A histidine closes one helix of the target, standing among the largely hydrophobic side chains that make up this site. The target was a type ISP restriction-modification enzyme LLaBIII C-terminal specificity domain-containing protein from Helicobacter pylori, possibly a single domain of it.

Target sequence: MYSPNYRKRYEDFLKADYPKILFTNNKDLFRALSLLGIELIGLHVLNQESLSYSFEKLKDATIGESYYKEACERNPIISKKPSYNEPEQRLYINSSAYFKGVSEEINDYMIGGYGVLDKYLKSHKNEPCDFDHVSNIIKVIARTIEIQKTLNILTSDLPHLEGNNHKALMQEILQNPPPPI

Starting binder sequence: SKEKYEQYVSRLSWLIDKIKKSFSLLKNSSSKDKRYMFAREIIKLMNELLEVGILFFIFLYEEKKKNQ

All complexes were modeled, and every binding outcome is a prediction rather than a measurement. The starting design, a 68-residue minibinder with two helices, could not be placed confidently on the target. All mutations were in the binder.

## Variant 1

Tyr5Lys, Asn47Gln and Leu50Ala were predicted to strengthen binding greatly. The binder now had a defined pose. On its second helix, Gln47 hydrogen-bonded to target Gln148 and Asn152, while Ala50 packed against target Leu40 and Gln148. Lys5 had no lasting contact. Glutamine's extra reach and alanine's small size may have let the helix seat itself, though neither was tested alone. This became the running best.

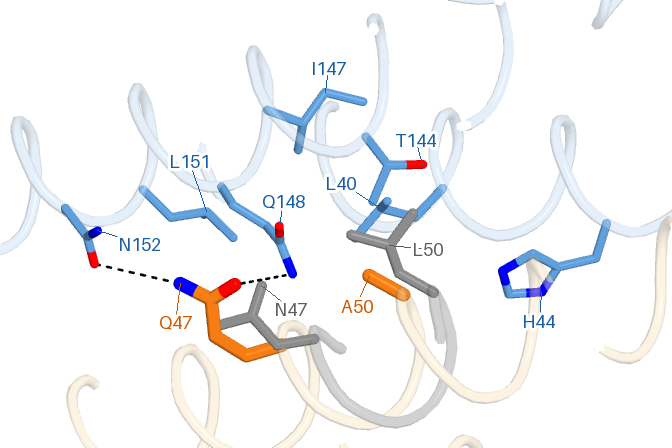
Leu50Ala and Asn47Gln near target Leu40, Gln148 and Asn152, with old side chains gray, new ones orange and target residues blue. Here and below, any dashes link polar atoms that lie close in one sampled model; only those that persist from model to model count as bonds in the text.

## Variant 2

Leu15Tyr, Arg40Tyr and Tyr61His were expected to hurt badly. No reliable pose remained. Binder Tyr61 had hydrogen-bonded to target Asp130 and packed against His133, a span the shorter histidine may not have covered. Binder Leu15 had made no stable contact, and Arg40 had only grazed the target.

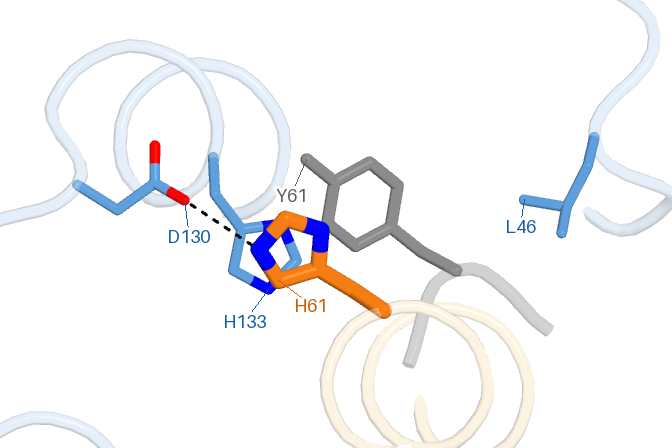
Tyr61His beside target Asp130 and His133.

## Variant 3

With Leu26Tyr, Gln47Arg and Leu60Gly, the design was expected to be a much weaker binder. Arg47 kept the hydrogen bond to target Asn152 but lost Gln148. Gly60, lacking a side chain, barely reached target Tyr2 and Leu46, where leucine had packed. Tyr26 still met target Phe30, so the losses at 47 and 60 seemed the likelier causes.

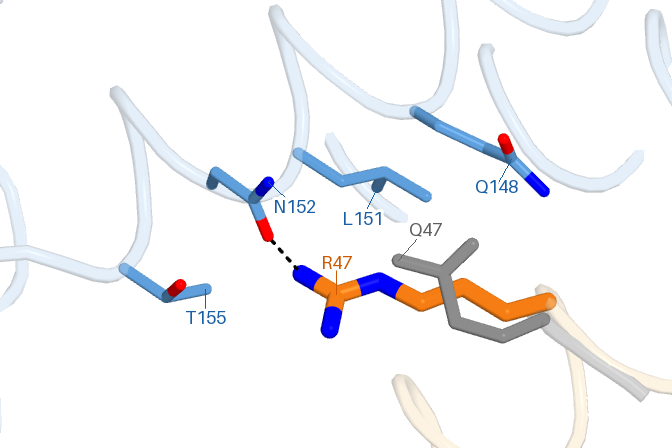
Gln47Arg beside target Gln148 and Asn152.

## Variant 4

Arg35Thr, Gly53Ala and Phe57Glu were predicted to weaken binding sharply, leaving the pose uncertain. Binder Phe57 had nestled among target Leu46, Leu51, Asn136, Ile137 and Val140, and burying a carboxylate there would probably be costly. Binder Gly53 had lain close to target His44, where an added methyl might also crowd.

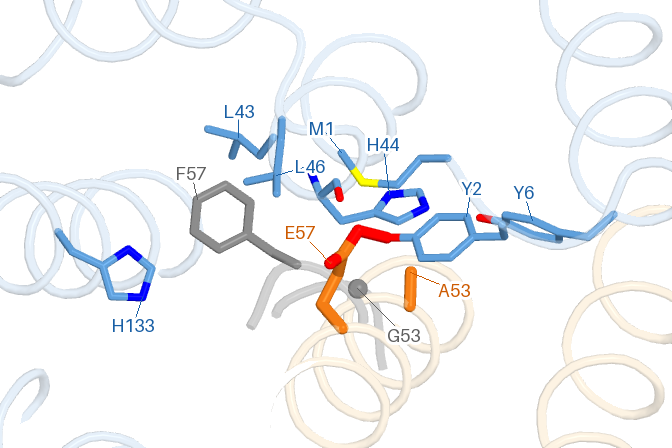
Phe57Glu and Gly53Ala near target His44 and Leu46.

## Variant 5

A large loss in binding was predicted for Lys32Leu, Phe56Leu and Leu60Val. Each gave up packing on the target: position 32 on Leu161, 56 on Tyr6 and 60 on Tyr2. Binder Gln47 also let go of target Gln148. A new salt bridge from binder Asp17 to target Arg9 apparently could not compensate.

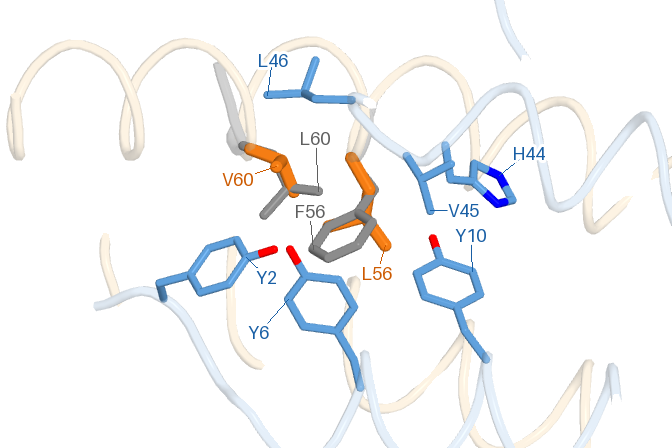
Leu60Val and Phe56Leu near target Tyr2, Tyr6 and Leu46.

## Variant 6

Ser13Thr, Phe23Met and Ile54Val were expected to help. Val54 kept target Ile111 and Thr144, exchanging Tyr109 and Ile141 for His44. On the first helix, Met23 kept target Leu33 and Ser34 and traded Ile21 for Phe30. Thr13 lost serine's hydrogen bond to target Arg9.

Elsewhere, binder Tyr36 gained a hydrogen bond to the backbone of target Leu158, and binder Ile42 and Met46 reached target Leu33. The smaller valine and flexible methionine may have let both helices settle, but their effects could not be separated. All three mutations were carried into the new running best.

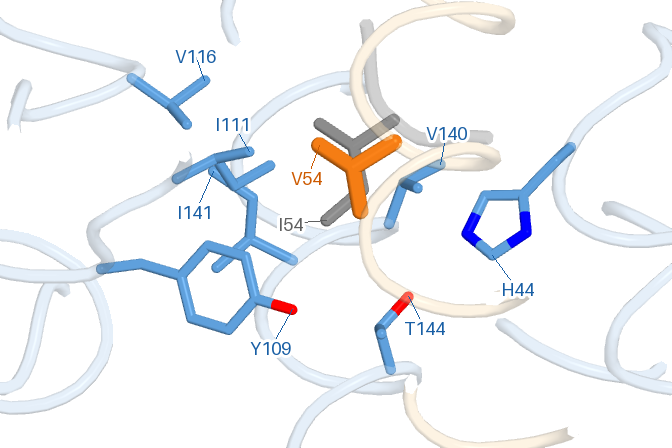
Ile54Val among target His44, Tyr109, Ile111 and Thr144.

## Variant 7

Leu49Phe, Glu51Ala and Glu62Ser were predicted to weaken binding substantially. Phe49 reached beyond target Leu40 to Tyr6, Ile41 and His44, but the pose shifted, and binder Met23 left target Leu33 and Ser34. The larger ring may have displaced the binder. Ala51 still touched target Ile111, whereas Ser62 lost glutamate's hydrogen bond to target His124.

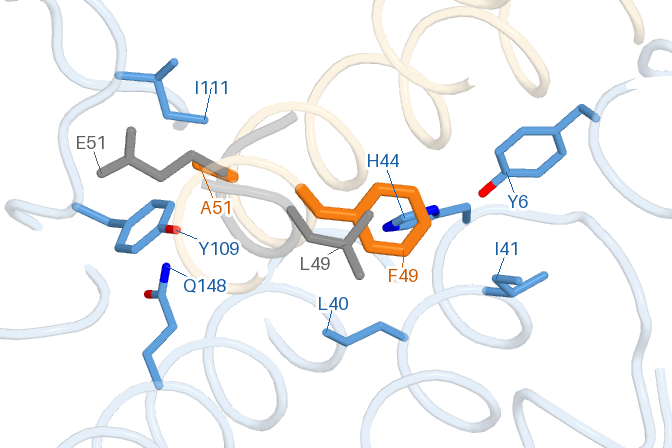
Leu49Phe and Glu51Ala near target Leu40, His44 and Ile111.

## Variant 8

Lys27Met, Asn28Ala and Glu62Asp made for a far weaker predicted binder, with no dependable pose. Binder Lys27 had rested on target Phe30, while Asn28 had no lasting partner. Aspartate preserved the charge at 62 but may have been too short for target His124. The old contacts did not fully explain so large a loss.

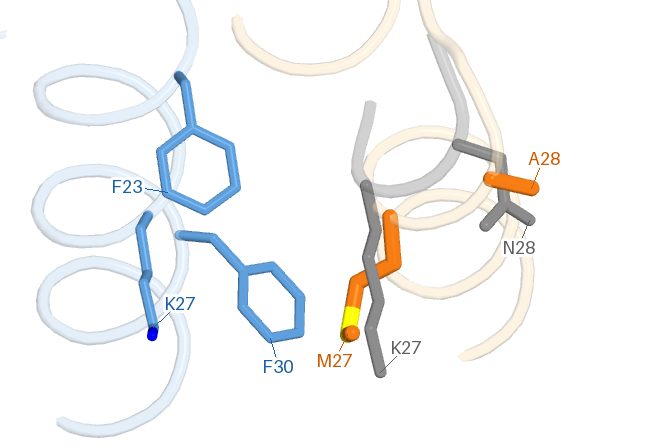
Lys27Met and Asn28Ala near target Phe30.

## Variant 9

Leu49Ile, Val54Ile and Leu60Ile were expected to hurt considerably. Ile49 still met target Leu40, but Ile54 swapped target His44 for Tyr109, and Ile60 lost target Val45. Binder Tyr36 and Ile42 lost the contacts gained in variant 6. All three side chains stayed hydrophobic, suggesting that size and branching mattered too.

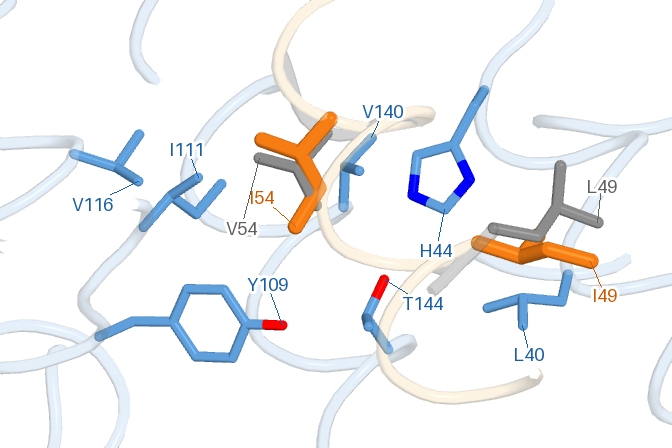
Val54Ile and Leu49Ile near target Leu40, His44 and Tyr109.

## Variant 10

For Arg40Asn, Leu49Ile and Ala50Gln, predicted binding fell steeply, and the binder could not be placed confidently. Binder Ala50 had sat against target Leu40 and Gln148, probably with too little room for glutamine. That fitted the lack of a pose with the original leucine. Binder Arg40 had packed on target Leu158, which asparagine might not reach.

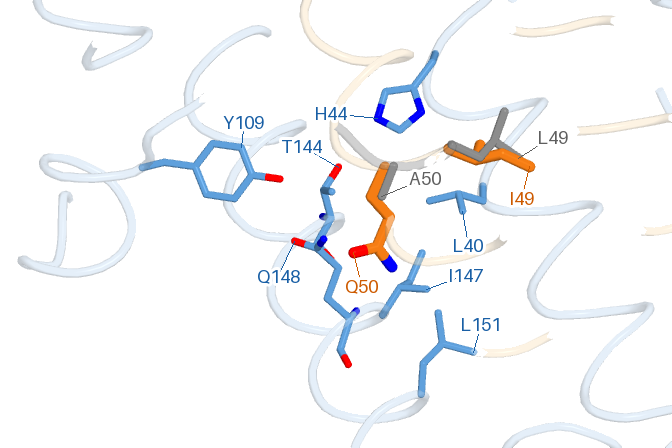
Ala50Gln and Leu49Ile, laid onto the earlier design's pose, near target Leu40 and Gln148.

## Variant 11

Glu6Lys, Leu26Met and Val54Ala were predicted to weaken binding greatly. The pose again became uncertain. Binder Val54 had filled the space between target His44, Ile111 and Thr144, and alanine probably left a gap. Binder Leu26 had also packed on target Phe30, so the cause was not isolated.

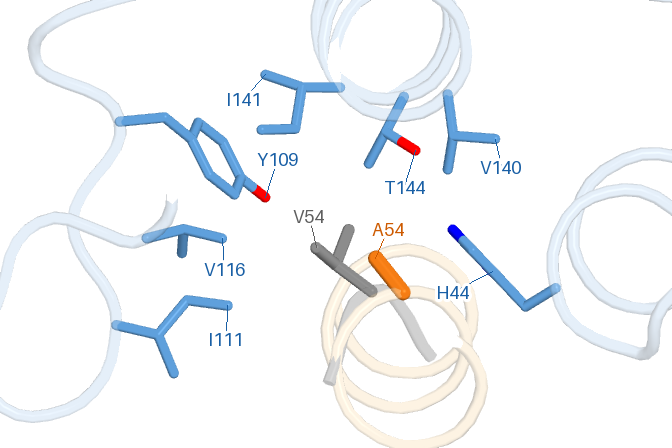
Val54Ala, laid onto the earlier design's pose, among target His44, Ile111 and Thr144.

## Variant 12

The design carrying Met46Asn, Ile58Met and Tyr61Arg was expected to bind far more weakly. It had no credible pose. Binder Met46 had covered target Leu33, Gly37 and Leu151, a nonpolar patch poorly suited to a short amide. The other mutations may have disturbed packing on target Ile137 and His133.

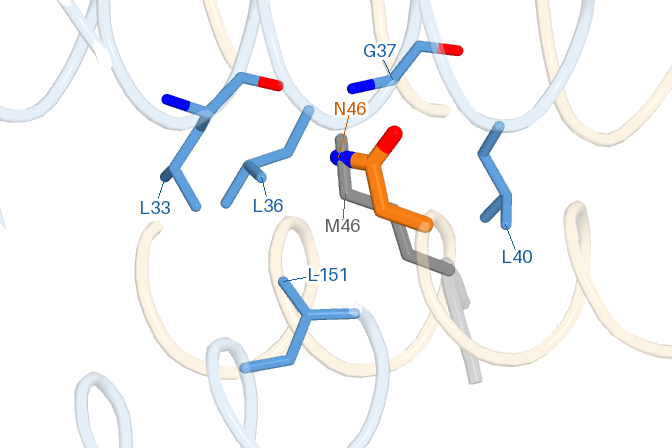
Met46Asn, laid onto the earlier design's pose, near target Leu33, Gly37 and Leu151.

## Variant 13

Lys5Tyr, Thr13Ser and Gln47Lys were expected to hurt. Positions 5 and 13 had no stable contact before or after. Lys47 retained only a hydrogen bond from its own backbone to target Gln148, and the pose shifted, pulling binder Tyr36 off target Leu158. Glutamine's amide both donates and accepts hydrogen bonds, whereas lysine and arginine side chains only donate, which may explain why neither reproduced its contacts.

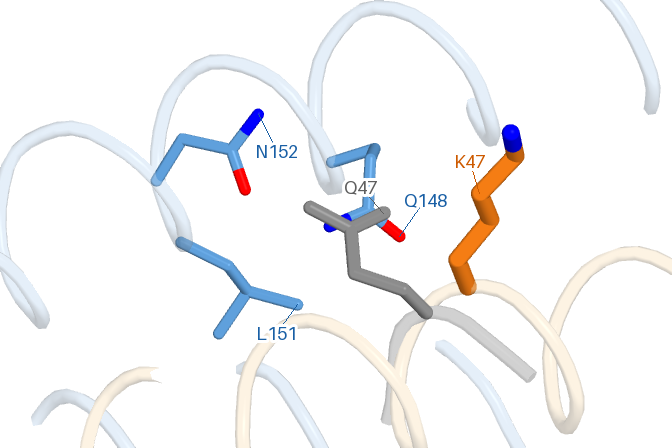
Gln47Lys beside target Gln148, Leu151 and Asn152.

## Variant 14

Leu12Phe, Ile42Glu and Phe57Met were predicted to weaken binding severely. Met57 kept part of the ring's packing but lost target Leu51 and Asn136. Glu42 only brushed target Leu33, a poor partner for a charge. Phe12 found target His44 and Val45, yet the pose moved and binder Met23 and Lys27 left target Phe30.

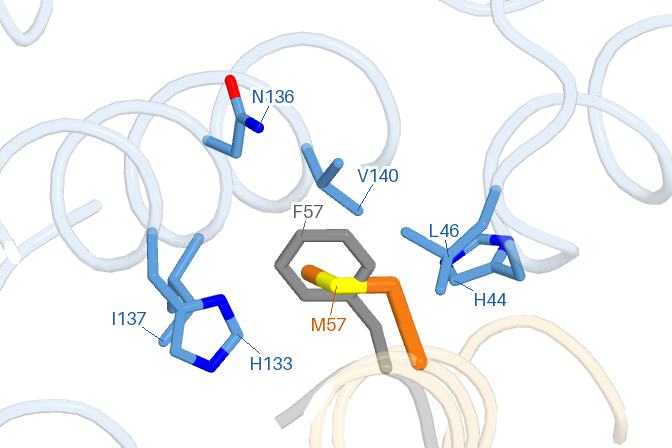
Phe57Met, with the old binder laid onto the new pose, near target Leu46, Asn136 and Val140.

## Variant 15

A much weaker binder was expected from Ala39Ser, Ala50Gly and Leu55Val. Ser39 lost target Leu158, as did nearby binder Tyr36. Gly50 only skimmed the target where alanine had packed, and glycine can also loosen a helix. Val55 still met target Ile111. The two alanine methyls had probably been useful.

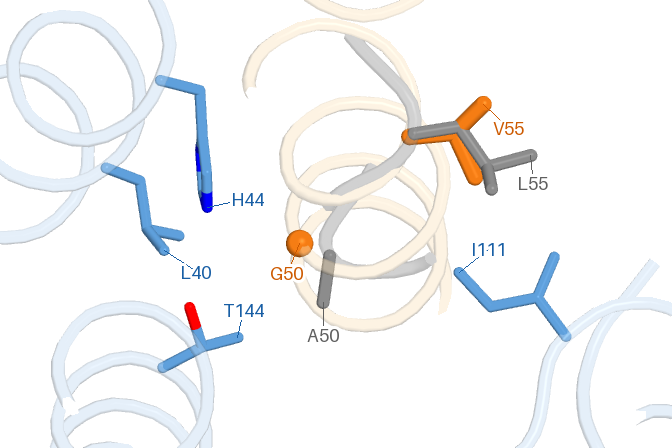
Ala50Gly and Leu55Val, with the old binder laid onto the new pose, near target Leu40 and Ile111.

## Variant 16

Glu6Gly, Arg40Met and Glu62Thr were expected to hurt greatly, and no confident placement emerged. Threonine, like serine and aspartate, probably lacked the reach of binder Glu62 toward target His124. Met40 may have altered packing on target Leu158, and Gly6 may have destabilized the first helix.

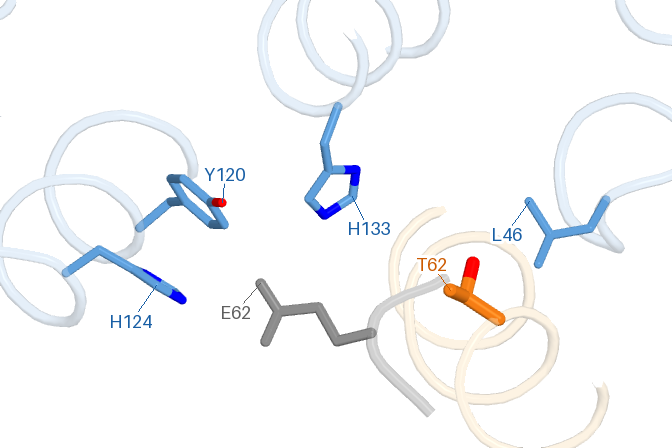
Glu62Thr, laid onto the earlier design's pose, near target His124.

## What the predictions favored

Variant 6 was the best design overall, with a confidently modeled interface and far stronger predicted binding than the start. It carried Tyr5Lys, Ser13Thr, Phe23Met, Asn47Gln, Leu50Ala and Ile54Val.

Final binder sequence: SKEKKEQYVSRLTWLIDKIKKSMSLLKNSSSKDKRYMFAREIIKLMQELAEVGVLFFIFLYEEKKKNQ

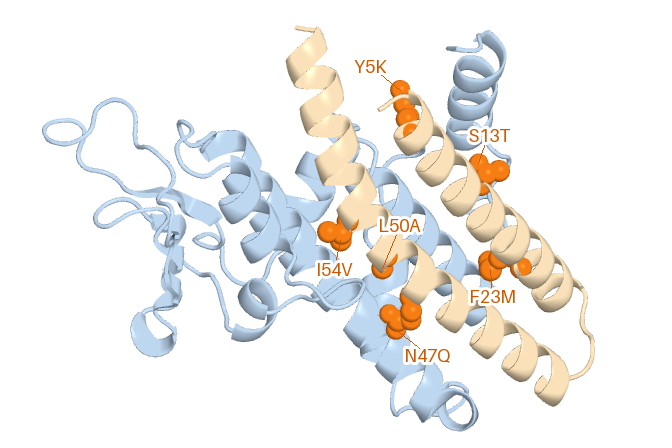
The final complex, with the target pale blue, the binder pale orange and side chains that differ from the start as orange spheres.

Because mutations came in threes, the preferences at single positions remained inferences. The binder's second helix carried most of the interface. The predictions favored an aromatic ring at 57 in the pocket lined by target Leu46, Ile137 and Val140, and hydrophobic residues at 42, 43 and 46 over target Leu33. They also favored leucines at 49 and 60 against target Leu40 and Leu46. Close fits suited alanine at 39 and 50 and valine at 54. From the first helix, Met23, Leu26 and Lys27 covered target Phe30.

Among polar contacts, the predictions favored glutamine at 47 for target Gln148 and Asn152, and glutamate at 62 for target His124. Binder Tyr36 bonded to the backbone of target Leu158, Tyr61 packed on target His133, and Lys65 paired with target Asp130.

The changes to avoid, by these predictions, were polar or charged groups at 42, 46 and 57, added bulk at 49 and 50, glycine at 50 or 60, basic residues at 47 and shorter side chains at 62.